Changes to a minibinder against a bacterial cytoplasmic protein

The target was a bacterial cytoplasmic protein, or possibly one domain of it. Its binding site combined a glycine-rich loop running into a short helix, a second helical stretch, several strand residues and neighbouring loops bearing lysine and arginine.

Target sequence: MKYISILRGINVGGKKKIKMFDLKALYESLGFCNVITYIQSGNVIFESNVKNKTSLKVLIEEAIKSKYKFSVPVELRTHRELANIIKNCPFGDVDLEENGTKVLVTFFDAAPSNDNVKKLLNTVVLPEQLVVKGKEAYVYCPGGYGKSKLSNTFLEKKFDVNATTRNWKSVSTLFELSM

Starting binder, 75 residues: NRRLDRLINRALGRGDRFIANGGLPDDTFDLILYFKDQVALAREIPDPAARRRALRKALREFRRAFRETVREHRQ

Here is the predicted structure of the unmutated complex.
């Protein structure tokens, strides 16, 4: 089964440094096959016969903690789940090739409660848009992600979940590499 | 502190503009994501002096990393 793992908060600000070559070797040492890393933010495609995503998440997080002595949250999706995430993008009027840095996917470790989602959606102001589908949020930031209120940490707090965010360009590339 | 908040927003805006102009969008996005996380954590610090210190530290680290990212783009 093909998996995409996304790591939160590595290789930024001179902190939590992990070389992509070493990260690939670490995944291979866990018995994963066909390991591909993509960019310094820590996106790793791999194959495993293990079907339990929670077991894989814990295995990877523990291996990183053991080797590097710092914690890195890891989110996992299957290739099929990532295909569905791409298919279900709600922004039909947005040219995703031209706006791939202004459309974001926030990956949650658990689905937020419907009440929390409803409360937040009532506060979202155009031209920004937020759509929550299961364990993902789709964010459209036509003015740029940096100045948006709809940040990864803001969504974590409002939804009481852990999250990792990637732009659409990266999500699309990860899907292509996982084919 | 309103002045510090304005400096943080300006730094984030510079990152957004660098991405819009084709400036290493993956690396710059990751810096913005990390910086926003550090700001959010710092704002939860109860002690005002410690909070301000943490916010200023996050801003300095972002500015340093962003200058390095800009330099790598020009190479």
């Amino acid at each position: 089964m093909k998996y995409i793992s996304i790591l939160r908060g590595i290789n930024v600000g001179g902190k939590k440094k992990i070389k992509m070559f070493d990260l690939k070797a670490l995944y291979e040492s866990l018995g994963f096959c066909n390991v591909i890393t993509y960019i310094q933010s820590g996106n790793v495609i791999f194959e495993s016969n293990v079907k339990n995503k929670t077991s894989l998440k814990v295995l990877i997080e523990e291996a990183i903690k053991s080797k590097y002595k710092f914690s890195v949250p890891v989110e996992l999706r299957t290739h099929r789940e990532l295909a569905n995430i791409i298919k279900n993008c709600p922004f039909g009027d947005v040219d995703l090739e031209e706006n791939g840095t202004k459309v974001l996917v926030t990956f949650f470790d658990a689905a937020p409660s419907n009440d929390n989602v409803k409360k937040l959606l009532n506060t979202v102001v155009l031209p920004e848009q937020l759509v929550v589908k299961g364990k993902e949020a789709y964010v459209y930031c036509p003015g740029g992600y940096g100045k948006s209120k709809l940040s990864n940490t803001f969504l974590e707090k409002k939804f009481d979940v852990n999250a990792t965010t990637r732009n659409w360009k990266s999500v699309s590339t990860l899907f292509e590499l996982s084919m | 502190n309103r002045r510090l908040d304005r400096l943080i927003n300006r730094a984030l805006g510079r990152g957004d503009r660098f991405i819009a102009n084709g400036g290493l969008p993956d690396d710059t996005f990751d810096l913005i994501l990390y910086f926003k996380d550090q700001v959010a954590l710092a704002r939860e610090i109860p002690d005002p002096a410690a909070r301000r210190r943490a916010l200023r530290k996050a801003l300095r680290e972002f500015r340093r990393a962003f200058r390095e990212t800009v330099r790598e783009h020009r190479q």

Helix 1 of the binder lay against target T101 and G144 to K147, helix 2 ran across most of the site, and helix 3 passed near target K15. All structures and binding outcomes here came from prediction, and none was measured. Each variant was made from, and compared with, the best design up to that point, called the working design.

1. Predicted effect on affinity, A20D: beneficial. Binder A20, in helix 1, had made no lasting contact with the target, whereas the aspartate formed a salt bridge with target K102. The gain probably came from giving an unused position a charge opposite to that of its neighbour across the interface. A20D was carried forward.

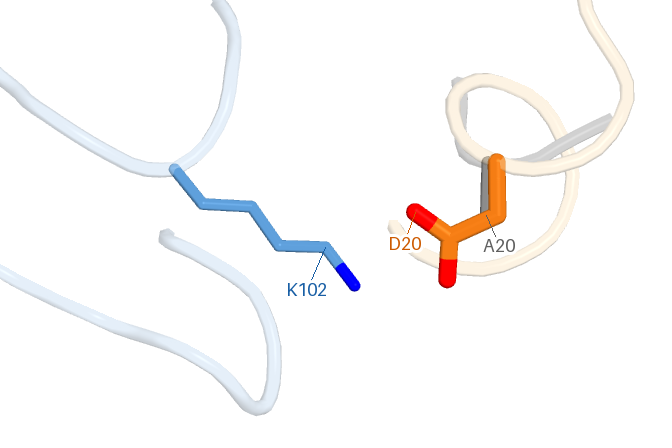
A20D beside target K102, with the old side chain in gray, the new one in orange and the target residue in blue. In every panel, a dashed line is a polar contact in that particular model; only those that persist from model to model count as bonds in the text.

2. D16E appeared highly detrimental to predicted binding. Binder D16, in helix 1, had rested against target G144 and G146 and hydrogen-bonded to the backbone of Y145, G146 and K147. With glutamate, the binder could not be placed reliably on the target. Backbone amides at the start of a helix suit a carboxylate but cannot move to meet it, so one extra methylene may have spoiled the fit. D16 was kept.

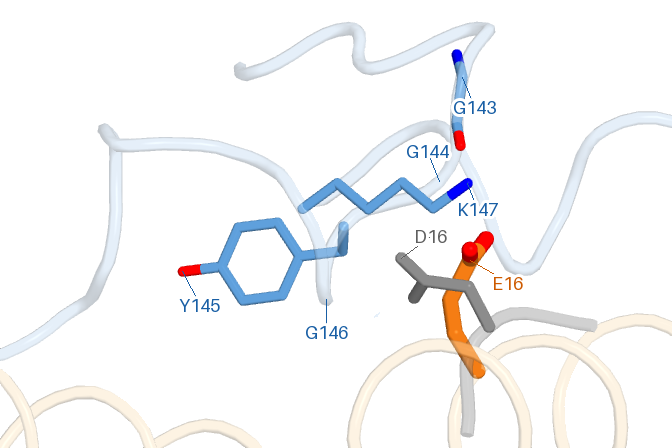
D16E with target G143, G144, Y145, G146 and K147.

3. Once I19V/A40D was made, the modelled interaction with the target was undermined. In helix 1, valine touched target T101 as isoleucine had. In helix 2, D40 kept alanine's contact with target T153 and added a hydrogen bond to S151. Binder D26 traded target I39 for Y38 and K169, and binder L41 met T153. These added contacts did not explain the loss. Partly burying a charge at position 40 or trimming the side chain at 19 could have been responsible, but the variant did not separate them. Neither change was kept.

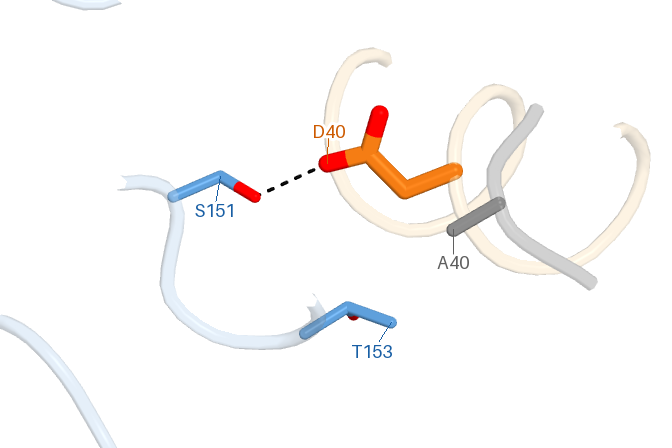
A40D with target S151 and T153.

4. Expected effect on affinity, K36E: strongly detrimental. Binder K36, in helix 2, had lain against target Y145 and S151 while hydrogen-bonding to the backbone of G146 and S148. The glutamate variant gave no trustworthy model of the complex. Lysine can donate hydrogen bonds to backbone carbonyls, whereas a carboxylate would be repelled by them, which probably accounted for the result. The working design retained K36.

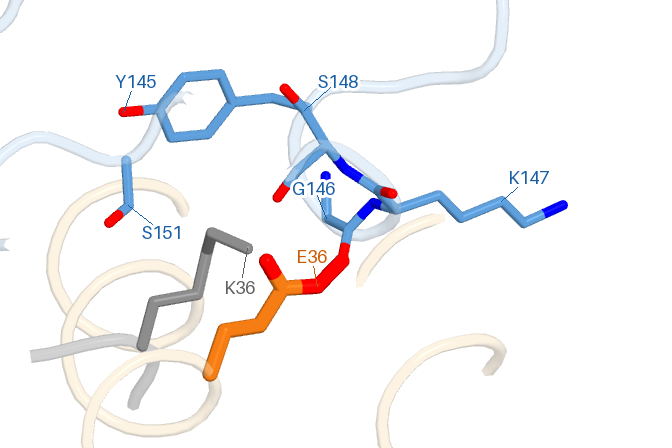
K36E with target Y145, G146, K147, S148 and S151.

5. I19S appeared very damaging to computed binding. Binder I19 had packed against target T101, and with serine there the binder's position on the target became uncertain. A small polar side chain presumably could not supply the nonpolar cover that isoleucine gave this part of the site. The change was dropped.

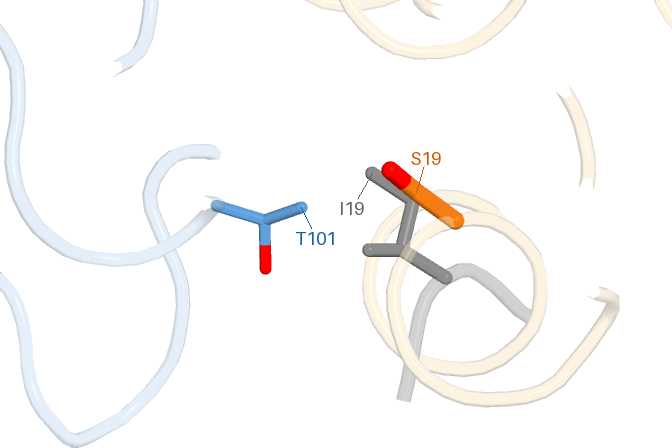
I19S beside target T101.

6. With E44N/K57Q in place, the predicted interaction stayed about as strong as in the working design. Binder E44, in helix 2, lost its salt bridge with target K157, while replacing K57 in helix 3 removed a positive charge near target K15. Neither new amide found a steady partner, and binder R17 no longer sat near the like charge of target K147. Lost attraction and relieved repulsion may have cancelled, or each may have mattered little. The pair was not adopted.

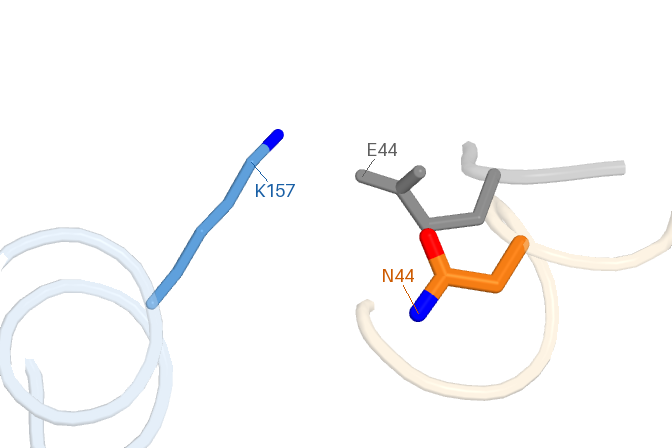
E44N beside target K157.

7. Modelled effect on affinity, D16S: strongly detrimental. Serine still touched target G146 and hydrogen-bonded to its backbone, but gave up aspartate's contacts with G144, Y145 and K147. The salt bridge from binder D20 to target K102 and the hydrogen bond from binder K36 to G146 also went, although binder D26 gained one to target S170. Taken with D16E, this suggested that the site needed both the carboxylate and its short reach. D16 stayed.

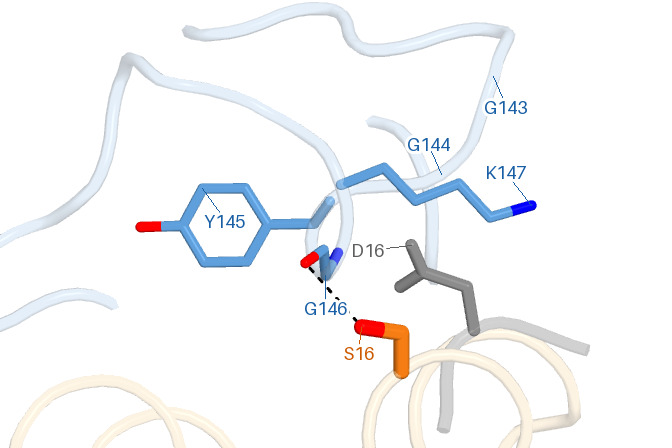
D16S with the target segment from G143 to K147.

8. L7Q/L24R appeared beneficial to predicted binding. Neither binder position, 7 in helix 1 or 24 in a loop, held a steady contact with the target before or after. Elsewhere, binder E61 regained the salt bridge to target K15 seen in the starting design, and binder R17 was no longer close to target K147. Any benefit of replacing these leucines with polar residues was probably indirect, and could not be assigned to either alone. Both changes joined A20D in the working design.

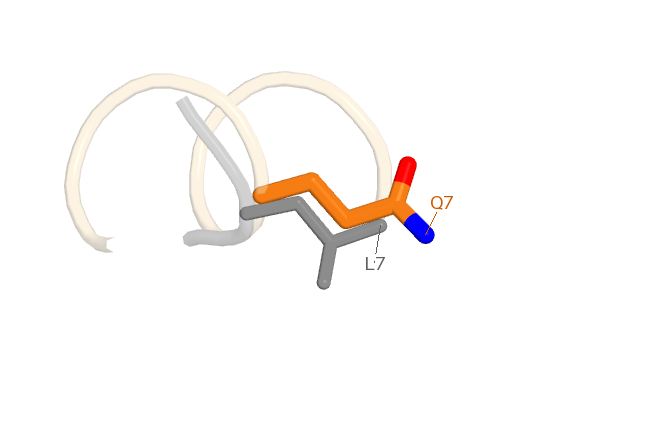
L7Q, with no target residue near enough to be drawn.

9. Once D16V/I32L was made, the computed interaction was severely undermined. Binder I32, in helix 2, had only grazed target Y145 and G146, whereas D16 had been hydrogen-bonded to the backbone there. No dependable bound arrangement emerged for the variant. A valine side chain cannot make those bonds, and the earlier results at position 16 made D16V the likelier cause, though I32L was not tested alone. Both were discarded.

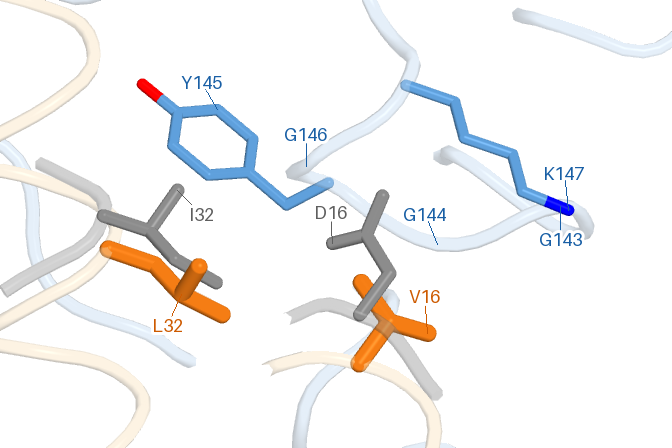
D16V/I32L with the target segment from G143 to K147.

10. Predicted effect on affinity, A40G: strongly beneficial. Binder A40 had pressed against target T153, which glycine hardly reached. Nearby in helix 2, Y34 gained contact with target G9, and K36 gained contact with G146 and a hydrogen bond to the Y145 backbone, while F29 lost target R166. Glycine usually costs helix stability, but removing the methyl group may have let this helix settle better into the site. Tight space here would also fit the result of the variant containing A40D. A40G was carried forward.

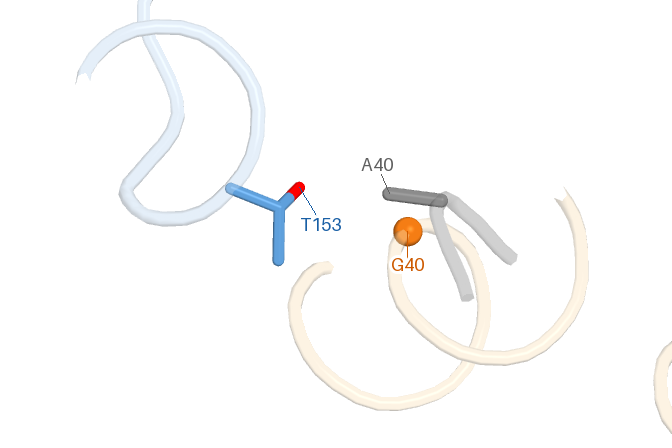
A40G beside target T153.

11. L12E appeared highly detrimental to modelled binding. At this helix 1 position, glutamate touched target G146 just as leucine had. Binder K36 lost its hydrogen bond to the target Y145 backbone, and binder D37 lost its bond to N152 while coming against T153. One possible cause was the cost of shielding a charge from water with no partner for it, only a helical turn from the binder's own D16. L12 was retained.

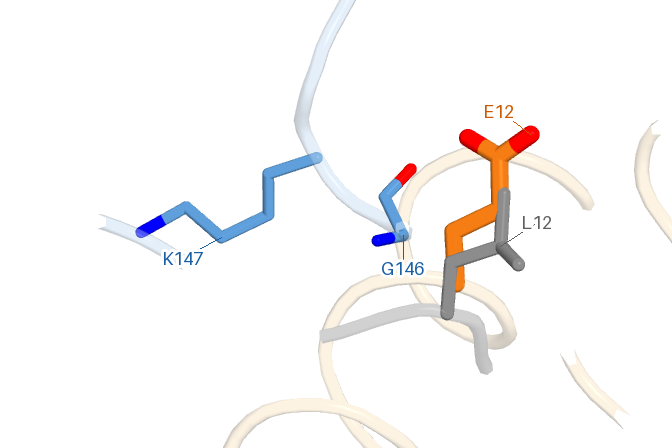
L12E with target G146 and K147.

12. After L41R, the predicted interaction with the target was essentially preserved. Binder L41, in helix 2, had only brushed target T153, and the arginine brought a like charge near target R8. A long, flexible side chain at the edge of the interface may have stayed hydrated enough to soften that repulsion. The working design was left as it was.

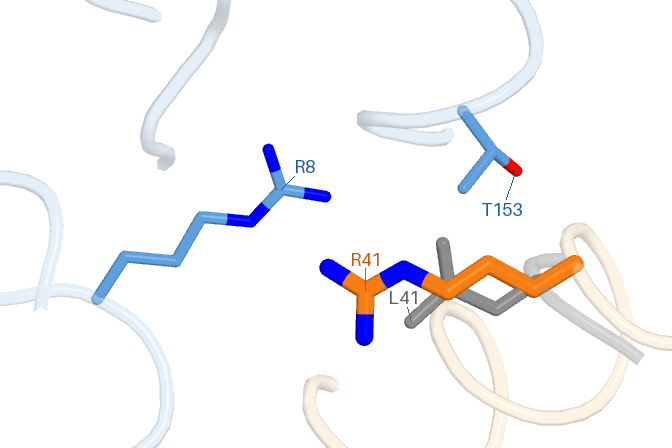
L41R with target R8 and T153.

13. Effect on affinity, L12V: little or none expected. Valine maintained leucine's contact with target G146. Binder L33 lost target T165, Y34 lost G9, and K36 lost its hydrogen bond to the Y145 backbone. That bond had also disappeared with L12E, so its loss alone was unlikely to explain the earlier drop, and charge seemed to matter more than size at position 12. L12V was not adopted.

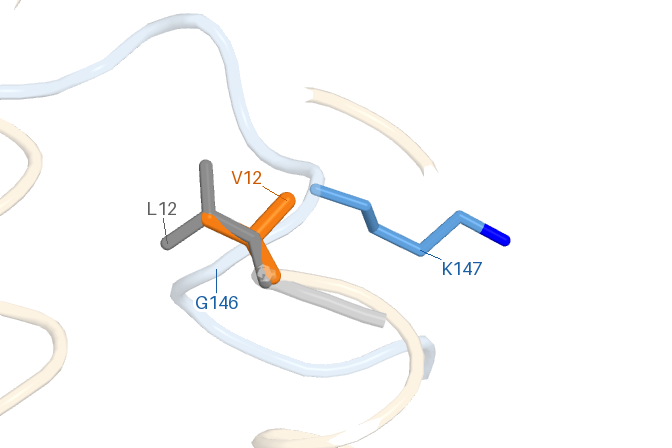
L12V with target G146 and K147.

14. Y34F appeared inconsequential for computed binding. Binder Y34, in helix 2, had lain against target G9 and V12, and phenylalanine kept both while also reaching K15. The ring seemed to do the work against this loop, with little help from the hydroxyl. Tyrosine remained in the working design.

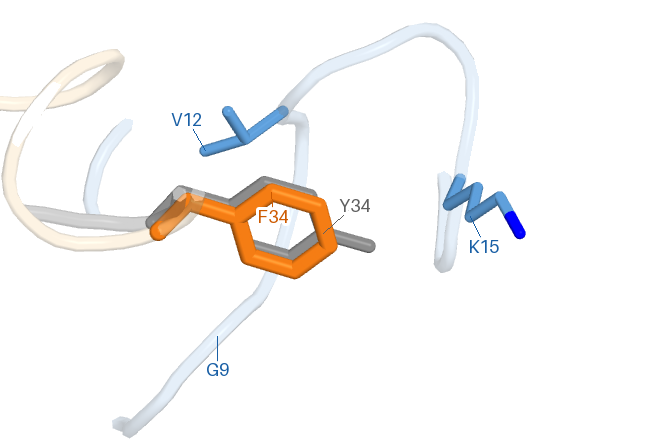
Y34F with target G9, V12 and K15.

15. Once L12A/L41M was made, the modelled interaction remained about that of the working design. Binder A12 still met target G146, and M41 skimmed target T153 as leucine had. Binder K36 again lost its bond to the Y145 backbone. Neither position appeared to depend on leucine's particular shape, in line with L12V and L41R. Neither change was carried forward.

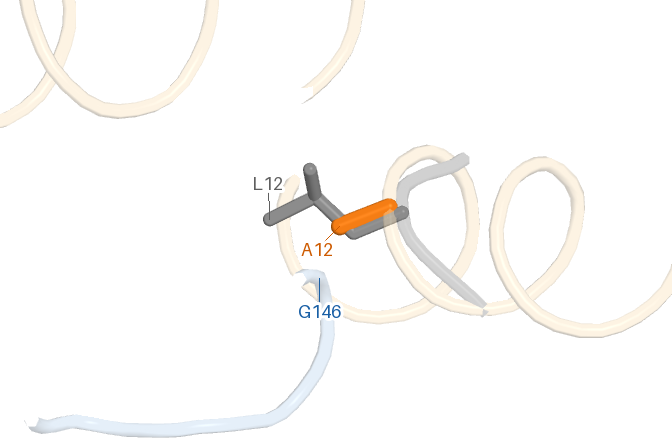
L12A beside target G146.

16. Computed effect on affinity, K36D: strongly detrimental. The binder's lysine had hydrogen-bonded to the backbone of target Y145, G146 and S148 and lain along Y145, G146 and S151. Aspartate bonded instead to target S151 and T153, including the T153 backbone. Binder Y34 lost target G9 and D37 lost N152, while F29 regained R166. As with K36E, an acid apparently could not stand in for a long, positively charged donor, even with new hydrogen bonds of its own. K36 stayed.

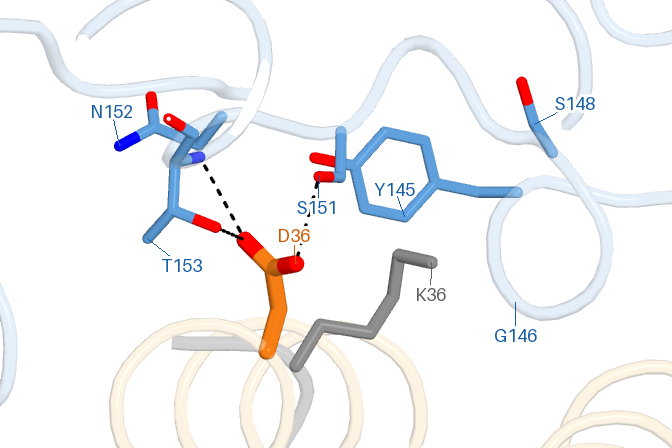
K36D with target Y145, G146, S148, S151, N152 and T153.

17. D37E appeared detrimental to predicted binding. Binder D37, in helix 2, had combined a salt bridge to target R8 with a hydrogen bond to N152. Glutamate kept only the salt bridge, and binder Y34 lost contact with target G9. The shorter acid probably fitted between both partners more readily. The change was not kept.

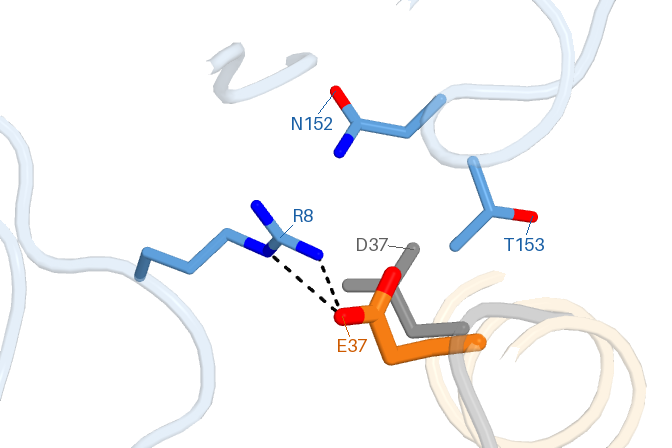
D37E with target R8, N152 and T153.

The best design overall was variant 10, which carried L7Q/A20D/L24R/A40G. It was predicted to bind far better than the starting design, and its interface was modelled with confidence.

Final binder: NRRLDRQINRALGRGDRFIDNGGRPDDTFDLILYFKDQVGLAREIPDPAARRRALRKALREFRRAFRETVREHRQ

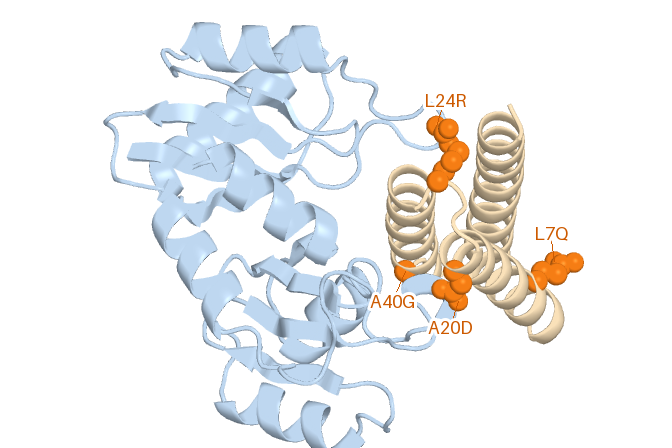
The whole final complex, with the target in pale blue, the binder in pale orange and the side chains that differ from the start as orange spheres.

The predictions favored a binder that gripped the target backbone from Y145 to S148 with a short carboxylate at binder position 16 and a lysine at 36. Around these, they favored isoleucine at 19 against target T101, aspartate at 20 for K102, aspartate at 37 for R8 and N152, and glycine at 40 opposite T153. Polar residues at binder positions 7 and 24 helped as a pair. Binder F29, I32 and L33 made a nonpolar patch on target Y145, though none was varied alone.

There was more freedom at binder position 34, where either aromatic ring tried served, at 12, which accepted smaller nonpolar residues, and at 41, 44 and 57. The predictions argued against lengthening the acids at 16 or 37, removing the carboxylate at 16, placing an acid at 12 or 36, and using serine at 19. With less certainty, they also disfavored a larger, charged side chain at 40.